Designing a minibinder against a plant leucine-rich repeat protein

The target was the leucine-rich repeat-containing N-terminal plant-type domain-containing protein from Selaginella moellendorffii.

Target sequence: MSRIDGYSLKDAQALVAFRATVWYDPLNIFASWHVTGVVGEHACNFKGVECDRNLYRIKYVDISGCQLRGIVPAVLGNITLAWGFNLSNNEFMGPIPRGFGRMPNLKYLDLSNNLLTGKEHLQHADLTISWQEACLPMLVGCVT

Starting minibinder, 64 residues: MEAKKVKLNGKQYFFYEKDGSYYVLVVSDDDGDEYTIYKFKNKEEYDETYKKVKNGEEVELVEQ

Structure prediction before any mutation:
Amino acid sequence: MSRIDGYSLKDAQALVAFRATVWYDPLNIFASWHVTGVVGEHACNFKGVECDRNLYRIKYVDISGCQLRGIVPAVLGNITLAWGFNLSNNEFMGPIPRGFGRMPNLKYLDLSNNLLTGKEHLQHADLTISWQEACLPMLVGCVT
Amino acid sequence: MEAKKVKLNGKQYFFYEKDGSYYVLVVSDDDGDEYTIYKFKNKEEYDETYKKVKNGEEVELVEQ
Repeated sequence: MSRIDGYSLKDAQALVAFRATVWYDPLNIFASWHVTGVVGEHACNFKGVECDRNLYRIKYVDISGCQLRGIVPAVLGNITLAWGFNLSNNEFMGPIPRGFGRMPNLKYLDLSNNLLTGKEHLQHADLTISWQEACLPMLVGCVT
Repeated sequence: MEAKKVKLNGKQYFFYEKDGSYYVLVVSDDDGDEYTIYKFKNKEEYDETYKKVKNGEEVELVEQ
């Protein structure tokens, strides 16, 4: 019996939960965002997702420019090794979860050009919110 | 595909249709960490609930 290590599955389940809070996906970018719940499943073939290639753990998510409408849920905090999210240039609404400020490895968060509220929720976070030129050309959201 | 948004008593309500079903997502303004998604049984329940919330009436959304 293989050792149960559910972290890659938990990462993927967090993204599937994120998908559930998005009610408009005109480019169908979430089509690949599904799992069956079997330990060992991962999100590394989900559109917009980059993983650590040795751990199959989510490192970066770029779904920028995809005309998405929904909220950004705190469940993304369950992706404990993530260092970056680019959710810019969508129509995300609702408050920014305070949990982003408590993610231990998160260093990059681009929420620009959305309809979000509660930016003060991040004012005490040890986190840089920045707009950066693409340094990771393989991480392509819908913008390209 | 536009959600109908209502702010009431420190919460944001997003009423939307997805895949032929009707939903509301409710999230707290202050925290953003807690949210609920409720699936309505039909459009009549959806419309009635939207009207109540739009008019300032807080509703209890209990899954059955």

All structures and effects on binding described here are computed estimates, presumably sensible but never measured.

1. With leucine in place of Met1 and isoleucine in place of Phe14, the binder underperformed the starting design in silico. Met1, in the N-terminal loop, had rested on the target's Tyr24, while Phe14, on strand 2, had covered the target's Trp23, Ile71, Met93 and Gly94. The variant could not be placed reliably. Isoleucine may have been too small for that broad, mostly nonpolar patch.

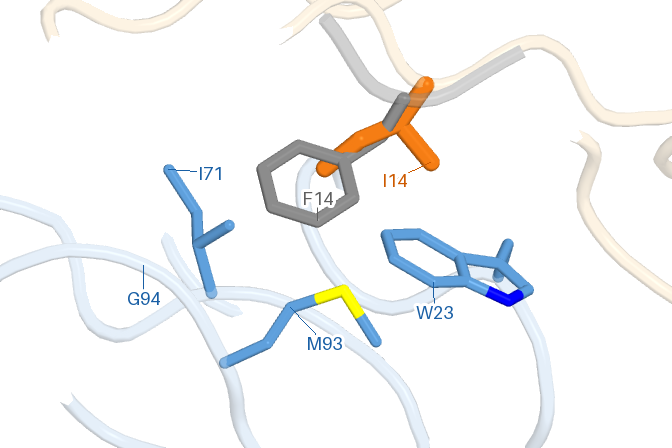
Isoleucine in place of Phe14 beside the target's Trp23, Ile71, Met93 and Gly94, with the old side chain gray, the new one orange and target residues blue. The close-ups each come from a single predicted structure, whose polar contacts are dashed; the text goes by what most predictions agree on, which may be fewer bonds.

2. Leucine in place of Met1, now with tryptophan in place of Phe14, also decreased predicted affinity relative to the start. Again no dependable binding arrangement emerged. A larger ring may fit the same patch poorly, although the substitution at position 1, shared by both variants, could equally have been responsible.

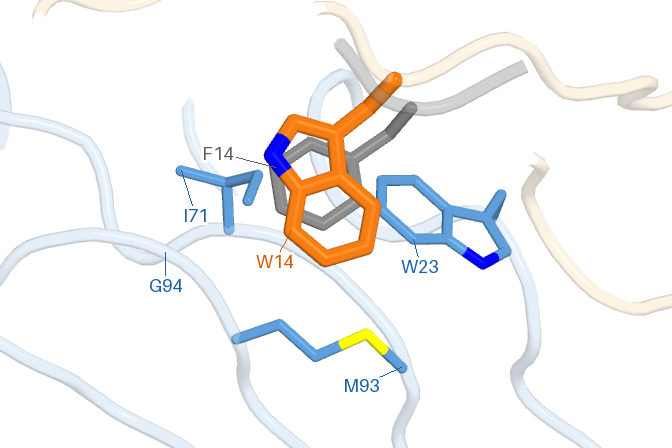
Tryptophan in place of Phe14, near the target's Trp23, Ile71, Met93 and Gly94.

3. Lysine in place of Leu25 and proline in place of Asp30 were predicted to destabilize the complex greatly. Leu25, on strand 3, had lain against the target's Thr21 and Ile71, and the loop backbone at Asp30 had hydrogen-bonded to the target's Arg98 and His121. The new contacts were uncertain, but burying a charge and constraining that backbone were both plausible costs. The starting design was retained.

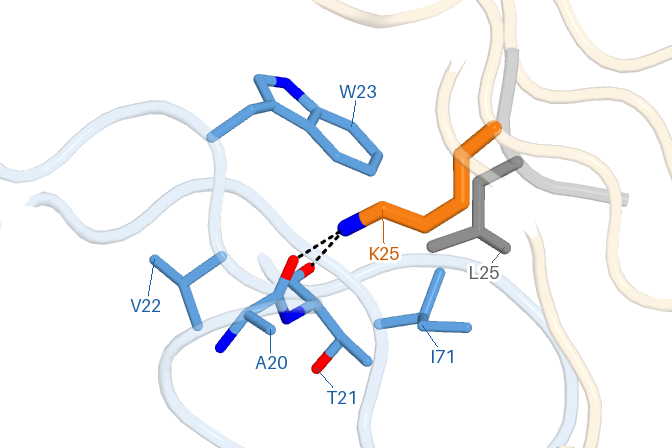
Lysine in place of Leu25, with the target's Thr21, Trp23 and Ile71.

4. Phenylalanine in place of Tyr16 and isoleucine in place of Leu25 increased predicted affinity. Position 16, on strand 2, stayed against the target's Trp23 without its hydroxyl. Ile25 kept the contacts with the target's Thr21 and Ile71 and also reached Trp23, suggesting that a side chain branched nearer the backbone fitted better. The binder's Lys18 gained a hydrogen bond to the backbone of the target's Arg19, and the binder's Asp33 shifted its packing from the target's Ala74 to Arg98. Both substitutions were carried forward.

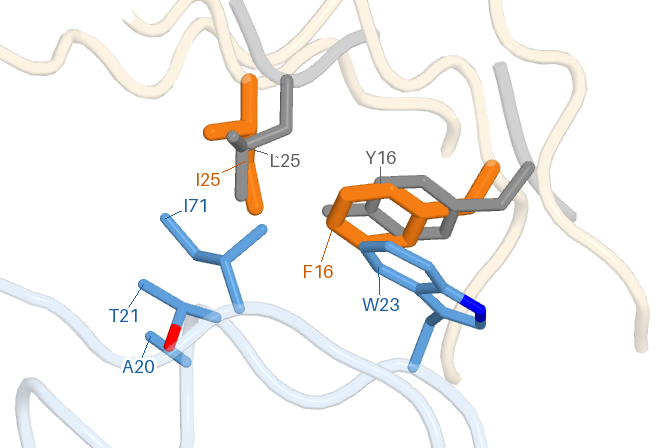
Isoleucine in place of Leu25 and phenylalanine in place of Tyr16, by the target's Thr21, Trp23 and Ile71.

5. With leucine in place of Ile25 and glutamate in place of Asp29, the modelled interface deteriorated sharply from the best design so far. Leucine still met the target's Thr21 and Ile71 but missed Trp23. Loop residue 29 lost its faint contact with the target's Pro95. Poorer packing at position 25 seemed the likelier cause, though it was not tested alone.

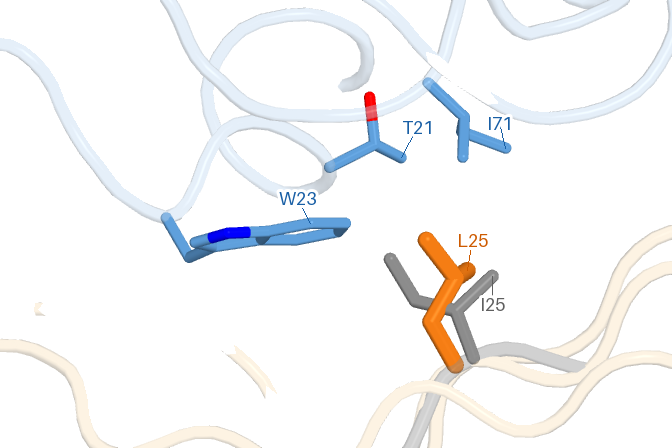
Leucine in place of Ile25, beside the target's Thr21, Trp23 and Ile71.

6. Lysine in place of Glu2 and tryptophan in place of Phe16 were expected to reduce affinity substantially. Glu2 had grazed the target's Arg69, and Phe16 had leaned on the target's Trp23. The variant had no trustworthy placement, so repulsion from the arginine and crowding by the bigger ring remained only possibilities.

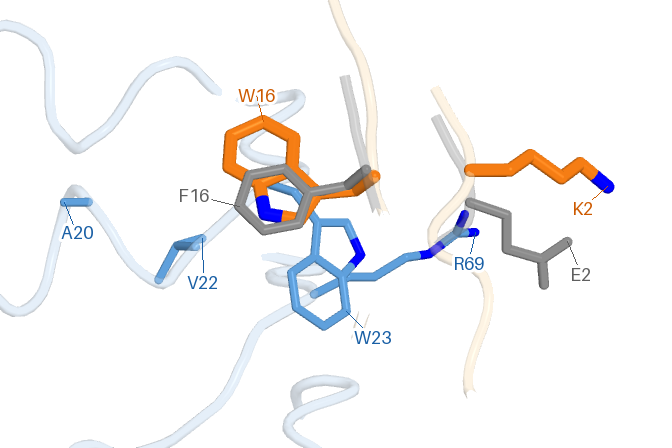
Tryptophan in place of Phe16 and lysine in place of Glu2, overlaid on the earlier design's pose near the target's Trp23 and Arg69.

7. Proline in place of Phe16, together with methionine in place of Lys18, brought a large decrease in predicted affinity. The substitutions removed a ring from the target's Trp23 and an amino group that could donate hydrogen bonds to the target's backbone at Arg19 and Val22. Proline also tends to disrupt strands, which may help explain why no clear binding mode was found.

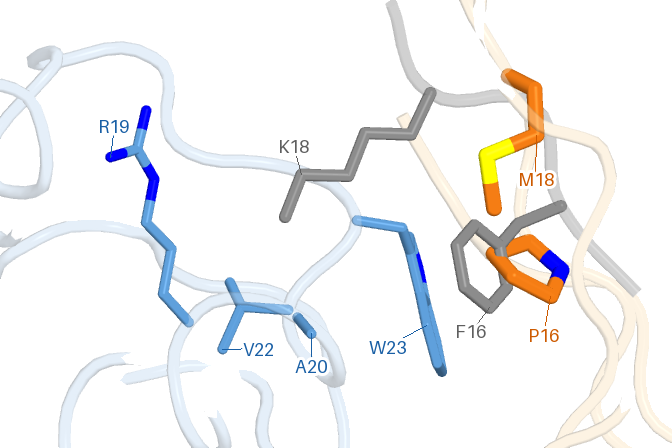
Methionine in place of Lys18 and proline in place of Phe16, overlaid on the earlier design's pose by the target's Arg19, Val22 and Trp23.

8. Serine in place of Met1 and aspartate in place of Glu2 were predicted to stabilize the complex. Serine gave up methionine's packing against the target's Tyr24, only skimming that residue and Trp23. Aspartate, however, formed a salt bridge with the target's Arg69, which glutamate had scarcely reached. The shorter acid apparently positioned its charge better. Both substitutions joined the best design so far.

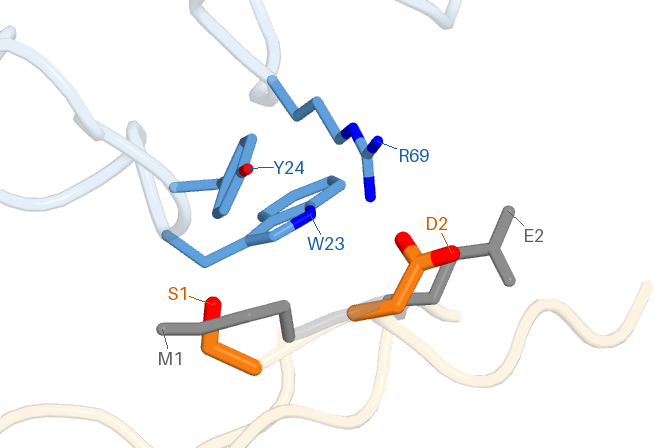
Aspartate in place of Glu2 and serine in place of Met1, with the target's Trp23, Tyr24 and Arg69.

9. A variant with glutamate in place of Gln12, tyrosine in place of Phe14, valine in place of Ile25 and leucine in place of Asp30 underperformed in silico. Position 12 remained peripheral, Tyr14 kept phenylalanine's partners, and Leu30 preserved the backbone hydrogen bond to the target's His121. The smaller Val25 lost the target's Trp23, a possible cause, even though the binder's Val27 gained contact with the target's Ile71.

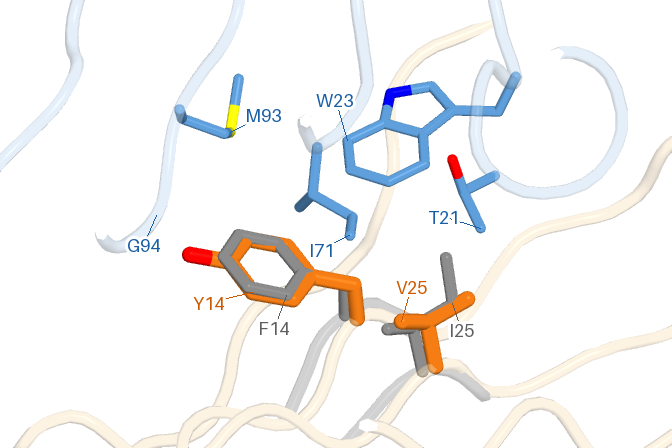
Tyrosine in place of Phe14 and valine in place of Ile25, near the target's Thr21, Trp23, Ile71 and Met93.

10. With tyrosine in place of Phe14 and tryptophan in place of Phe16, predicted affinity decreased. Both rings kept their target partners, but their neighbours did not. The binder's Lys18 lost its hydrogen bonds to the target's backbone, and its Ile25 parted from the target's Trp23. The bulkier pair may have pushed this part of the interface apart.

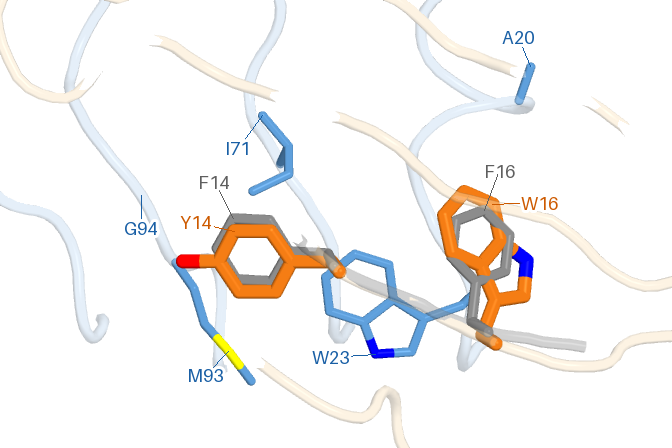
Tyrosine in place of Phe14 and tryptophan in place of Phe16, beside the target's Trp23, Ile71 and Met93.

11. Serine in place of Ala3, tyrosine in place of Ile25, threonine in place of Ser28 and alanine in place of Gly32 were predicted to destabilize the complex severely. Ser3 stayed on the target's Trp23, Thr28 lost a marginal contact with the target's Pro95, and Ala32 settled against that proline. Tyr25 met the target's Thr21 and Ile71 but no longer Trp23, perhaps because a long, flat ring fitted isoleucine's space poorly.

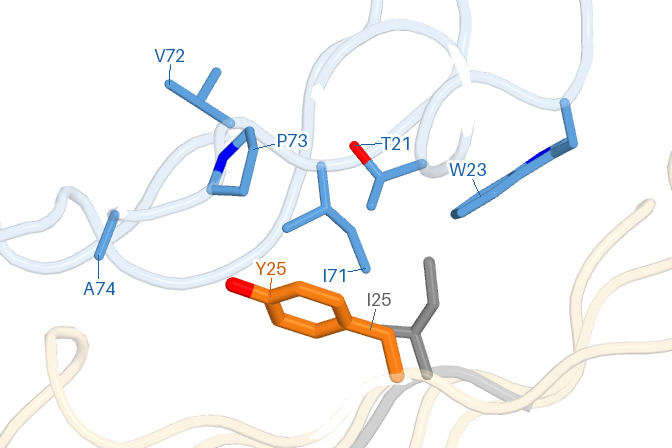
Tyrosine in place of Ile25, with the target's Thr21, Trp23, Ile71 and Pro73.

12. Aspartate in place of Gln12 and isoleucine in place of Lys18 were expected to reduce affinity. Position 12 made only glancing contacts before and after. Ile18 lay against the target's Trp23 and removed a positive charge from beside the target's Arg19, but it could not reproduce lysine's hydrogen bonds to the target's backbone. Those bonds were probably worth more than the added packing and the relief of repulsion.

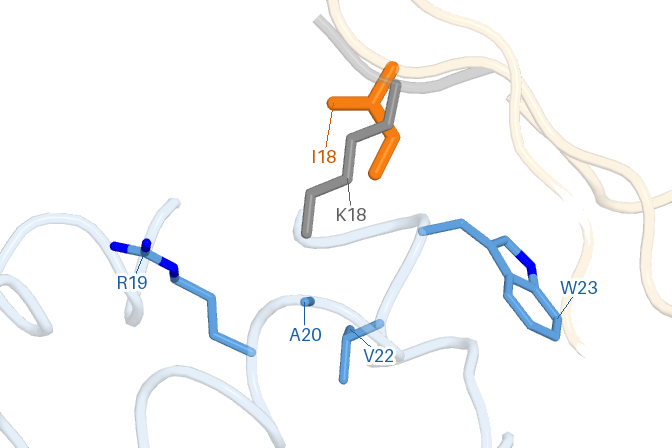
Isoleucine in place of Lys18, near the target's Arg19, Val22 and Trp23.

13. With alanine in place of Ser21, glutamate in place of Asp29, proline in place of Gly32 and leucine in place of Ile37, the modelled interface improved. Where glycine had only brushed the surface, Pro32 nestled against the target's Pro95 and Arg98, and it may also have stiffened its loop. Ala21 made no lasting contact, Glu29 stayed at the fringe, and Leu37, on strand 4, remained on the target's Ala20. The binder's Val27 and Asp33 gained contacts with the target's Ile71 and Ala74, respectively, and the charge of its Lys18 no longer sat close to the target's Arg19. All four substitutions were carried forward, with their separate contributions unresolved.

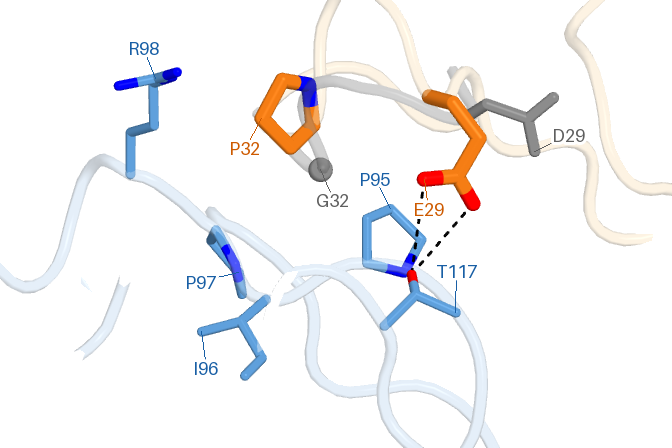
Proline in place of Gly32 and glutamate in place of Asp29, by the target's Pro95, Arg98 and Thr117.

14. Valine in place of Ala3, tryptophan in place of Phe16, tyrosine in place of Pro32 and alanine in place of Tyr35 decreased predicted affinity steeply. Side chains facing the target's Trp23 grew, the loop lost its proline, and strand 4 lost a ring that had spanned the target's Thr21, Ile71 and Pro73. The modelled complex was too uncertain to show which mattered most.

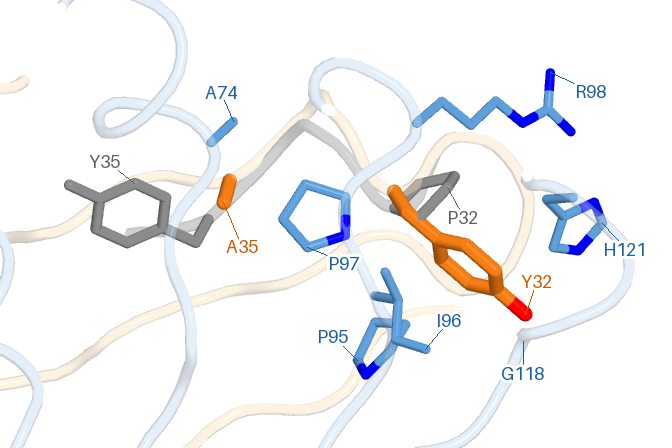
Tyrosine in place of Pro32 and alanine in place of Tyr35, with the target's Ala74, Pro95 and Arg98.

15. Given asparagine in place of Ala3, histidine in place of Phe16, methionine in place of Val27 and serine in place of Asp33, the binder underperformed in silico by a wide margin. Its position on the target was unresolved. Possible costs included more polar neighbours for the target's Trp23, extra bulk at its Ile71 and Pro95, and loss of the salt bridge between the binder's Asp33 and the target's Arg102.

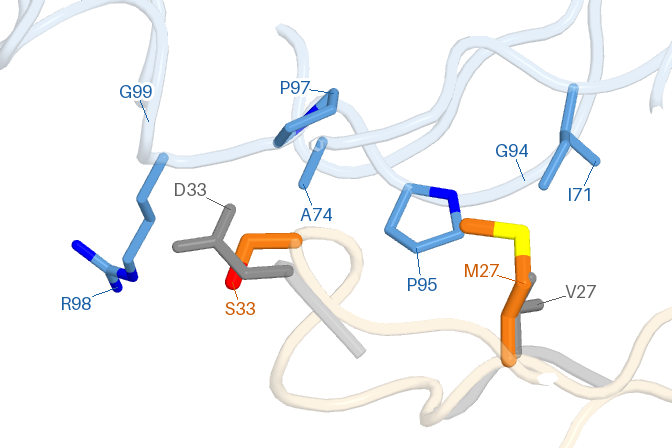
Serine in place of Asp33 and methionine in place of Val27, overlaid on the earlier design's pose near the target's Ile71, Pro95, Arg98 and Gly99.

16. Leucine in place of Ile25 and glycine in place of Pro32 were predicted to destabilize the complex. This time leucine kept all of isoleucine's partners, including the target's Trp23. Glycine gave up proline's firm contact with the target's Pro95 and Arg98, pointing to the loop as a likely cause, although a subtler misfit at position 25 remained possible.

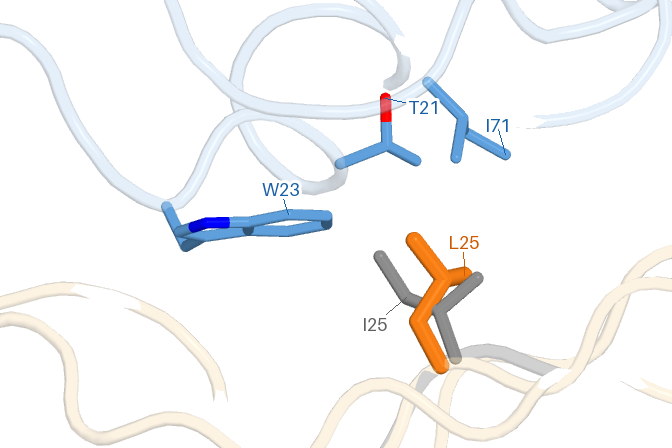
Leucine in place of Ile25, with the target's Thr21, Trp23 and Ile71.

17. With isoleucine in place of Phe14 and phenylalanine in place of Leu37, the modelled interface deteriorated greatly. Ile14 reached the target's Trp23 and Met93 but not Ile71. Phe37 stayed on the target's Ala20, while its strand neighbour Tyr35 lost the target's Thr21. A new contact between the binder's Lys5 and the target's Met93 apparently could not offset the thinner central packing.

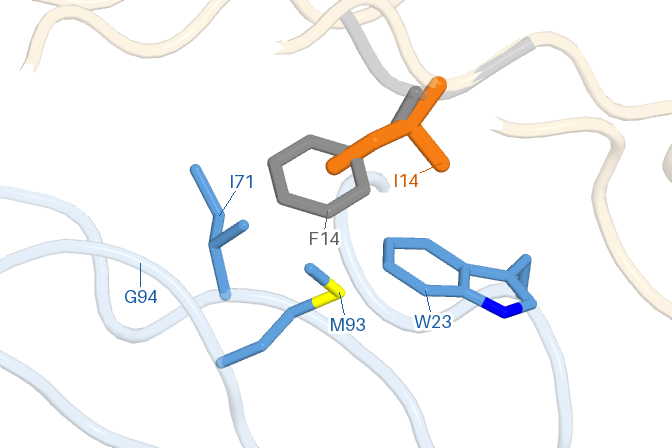
Isoleucine in place of Phe14, near the target's Trp23, Ile71 and Met93.

18. Isoleucine in place of Phe16 and leucine in place of Asp33 were expected to reduce affinity sharply. Ile16 still touched the target's Trp23. Leu33 rested on the target's Arg98 but lost aspartate's other links to the target: packing with Ala74, hydrogen bonds to the backbone of Arg98 and Gly99, and the salt bridge with Arg102. Leucine resembles aspartate in shape, so the missing carboxylate was a likely explanation.

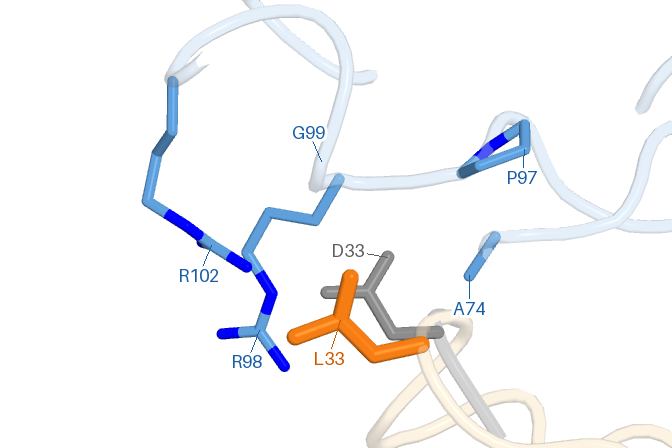
Leucine in place of Asp33, beside the target's Ala74, Arg98, Gly99 and Arg102.

19. Phenylalanine in place of Ala3 and valine in place of Ile25 caused a large decrease in predicted affinity. The binder shifted on the target. Position 3 left the target's Trp23 for its Arg69, Glu91, Met93 and Leu115, while Val25 kept Trp23 but exchanged the target's Thr21 and Ile71 for Met93. The binder's Phe14 and Phe16 both came off Trp23. Possibly the new ring could not fit where alanine had sat.

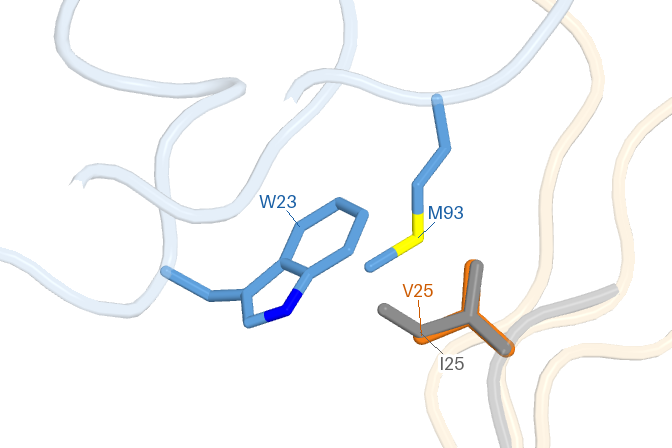
Valine in place of Ile25 near the target's Trp23 and Met93, with the old binder overlaid on the new pose.

The best design overall was variant 13, which far outperformed the start in silico and had a confidently modelled interface. It carried Phe16 and Ile25 from variant 4, Ser1 and Asp2 from variant 8, and its own Ala21, Glu29, Pro32 and Leu37.

Final sequence: SDAKKVKLNGKQYFFFEKDGAYYVIVVSEDDPDEYTLYKFKNKEEYDETYKKVKNGEEVELVEQ

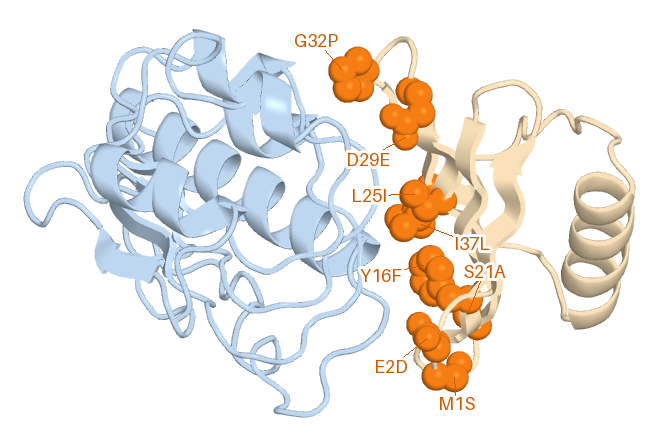
The whole final complex, with the target pale blue, the binder pale orange and side chains that differ from the start as orange spheres.

The predictions favor a binder that covers the target's Trp23 and Ile71 with closely fitted nonpolar side chains: phenylalanine at binder positions 14 and 16, isoleucine at 25 and a small alanine at 3. The binder's Val27, Pro32, Tyr35 and Leu37 extend this surface toward the target's Pro95, Pro73, Thr21 and Ala20. Around it, they favor the binder's Asp2 paired with the target's Arg69, Lys18 bonded to the target's backbone at Arg19 and Val22, and Asp33 engaging the target's Arg102 and nearby backbone.

They disfavor bulkier rings at binder positions 14 and 16, loss of the rings at 14, 16 or 35, a large residue at 3, a charged, aromatic or smaller residue at 25, glycine at 32, and loss of the polar anchors at 2, 18 and 33. Because every variant combined substitutions, each of these preferences remains an inference.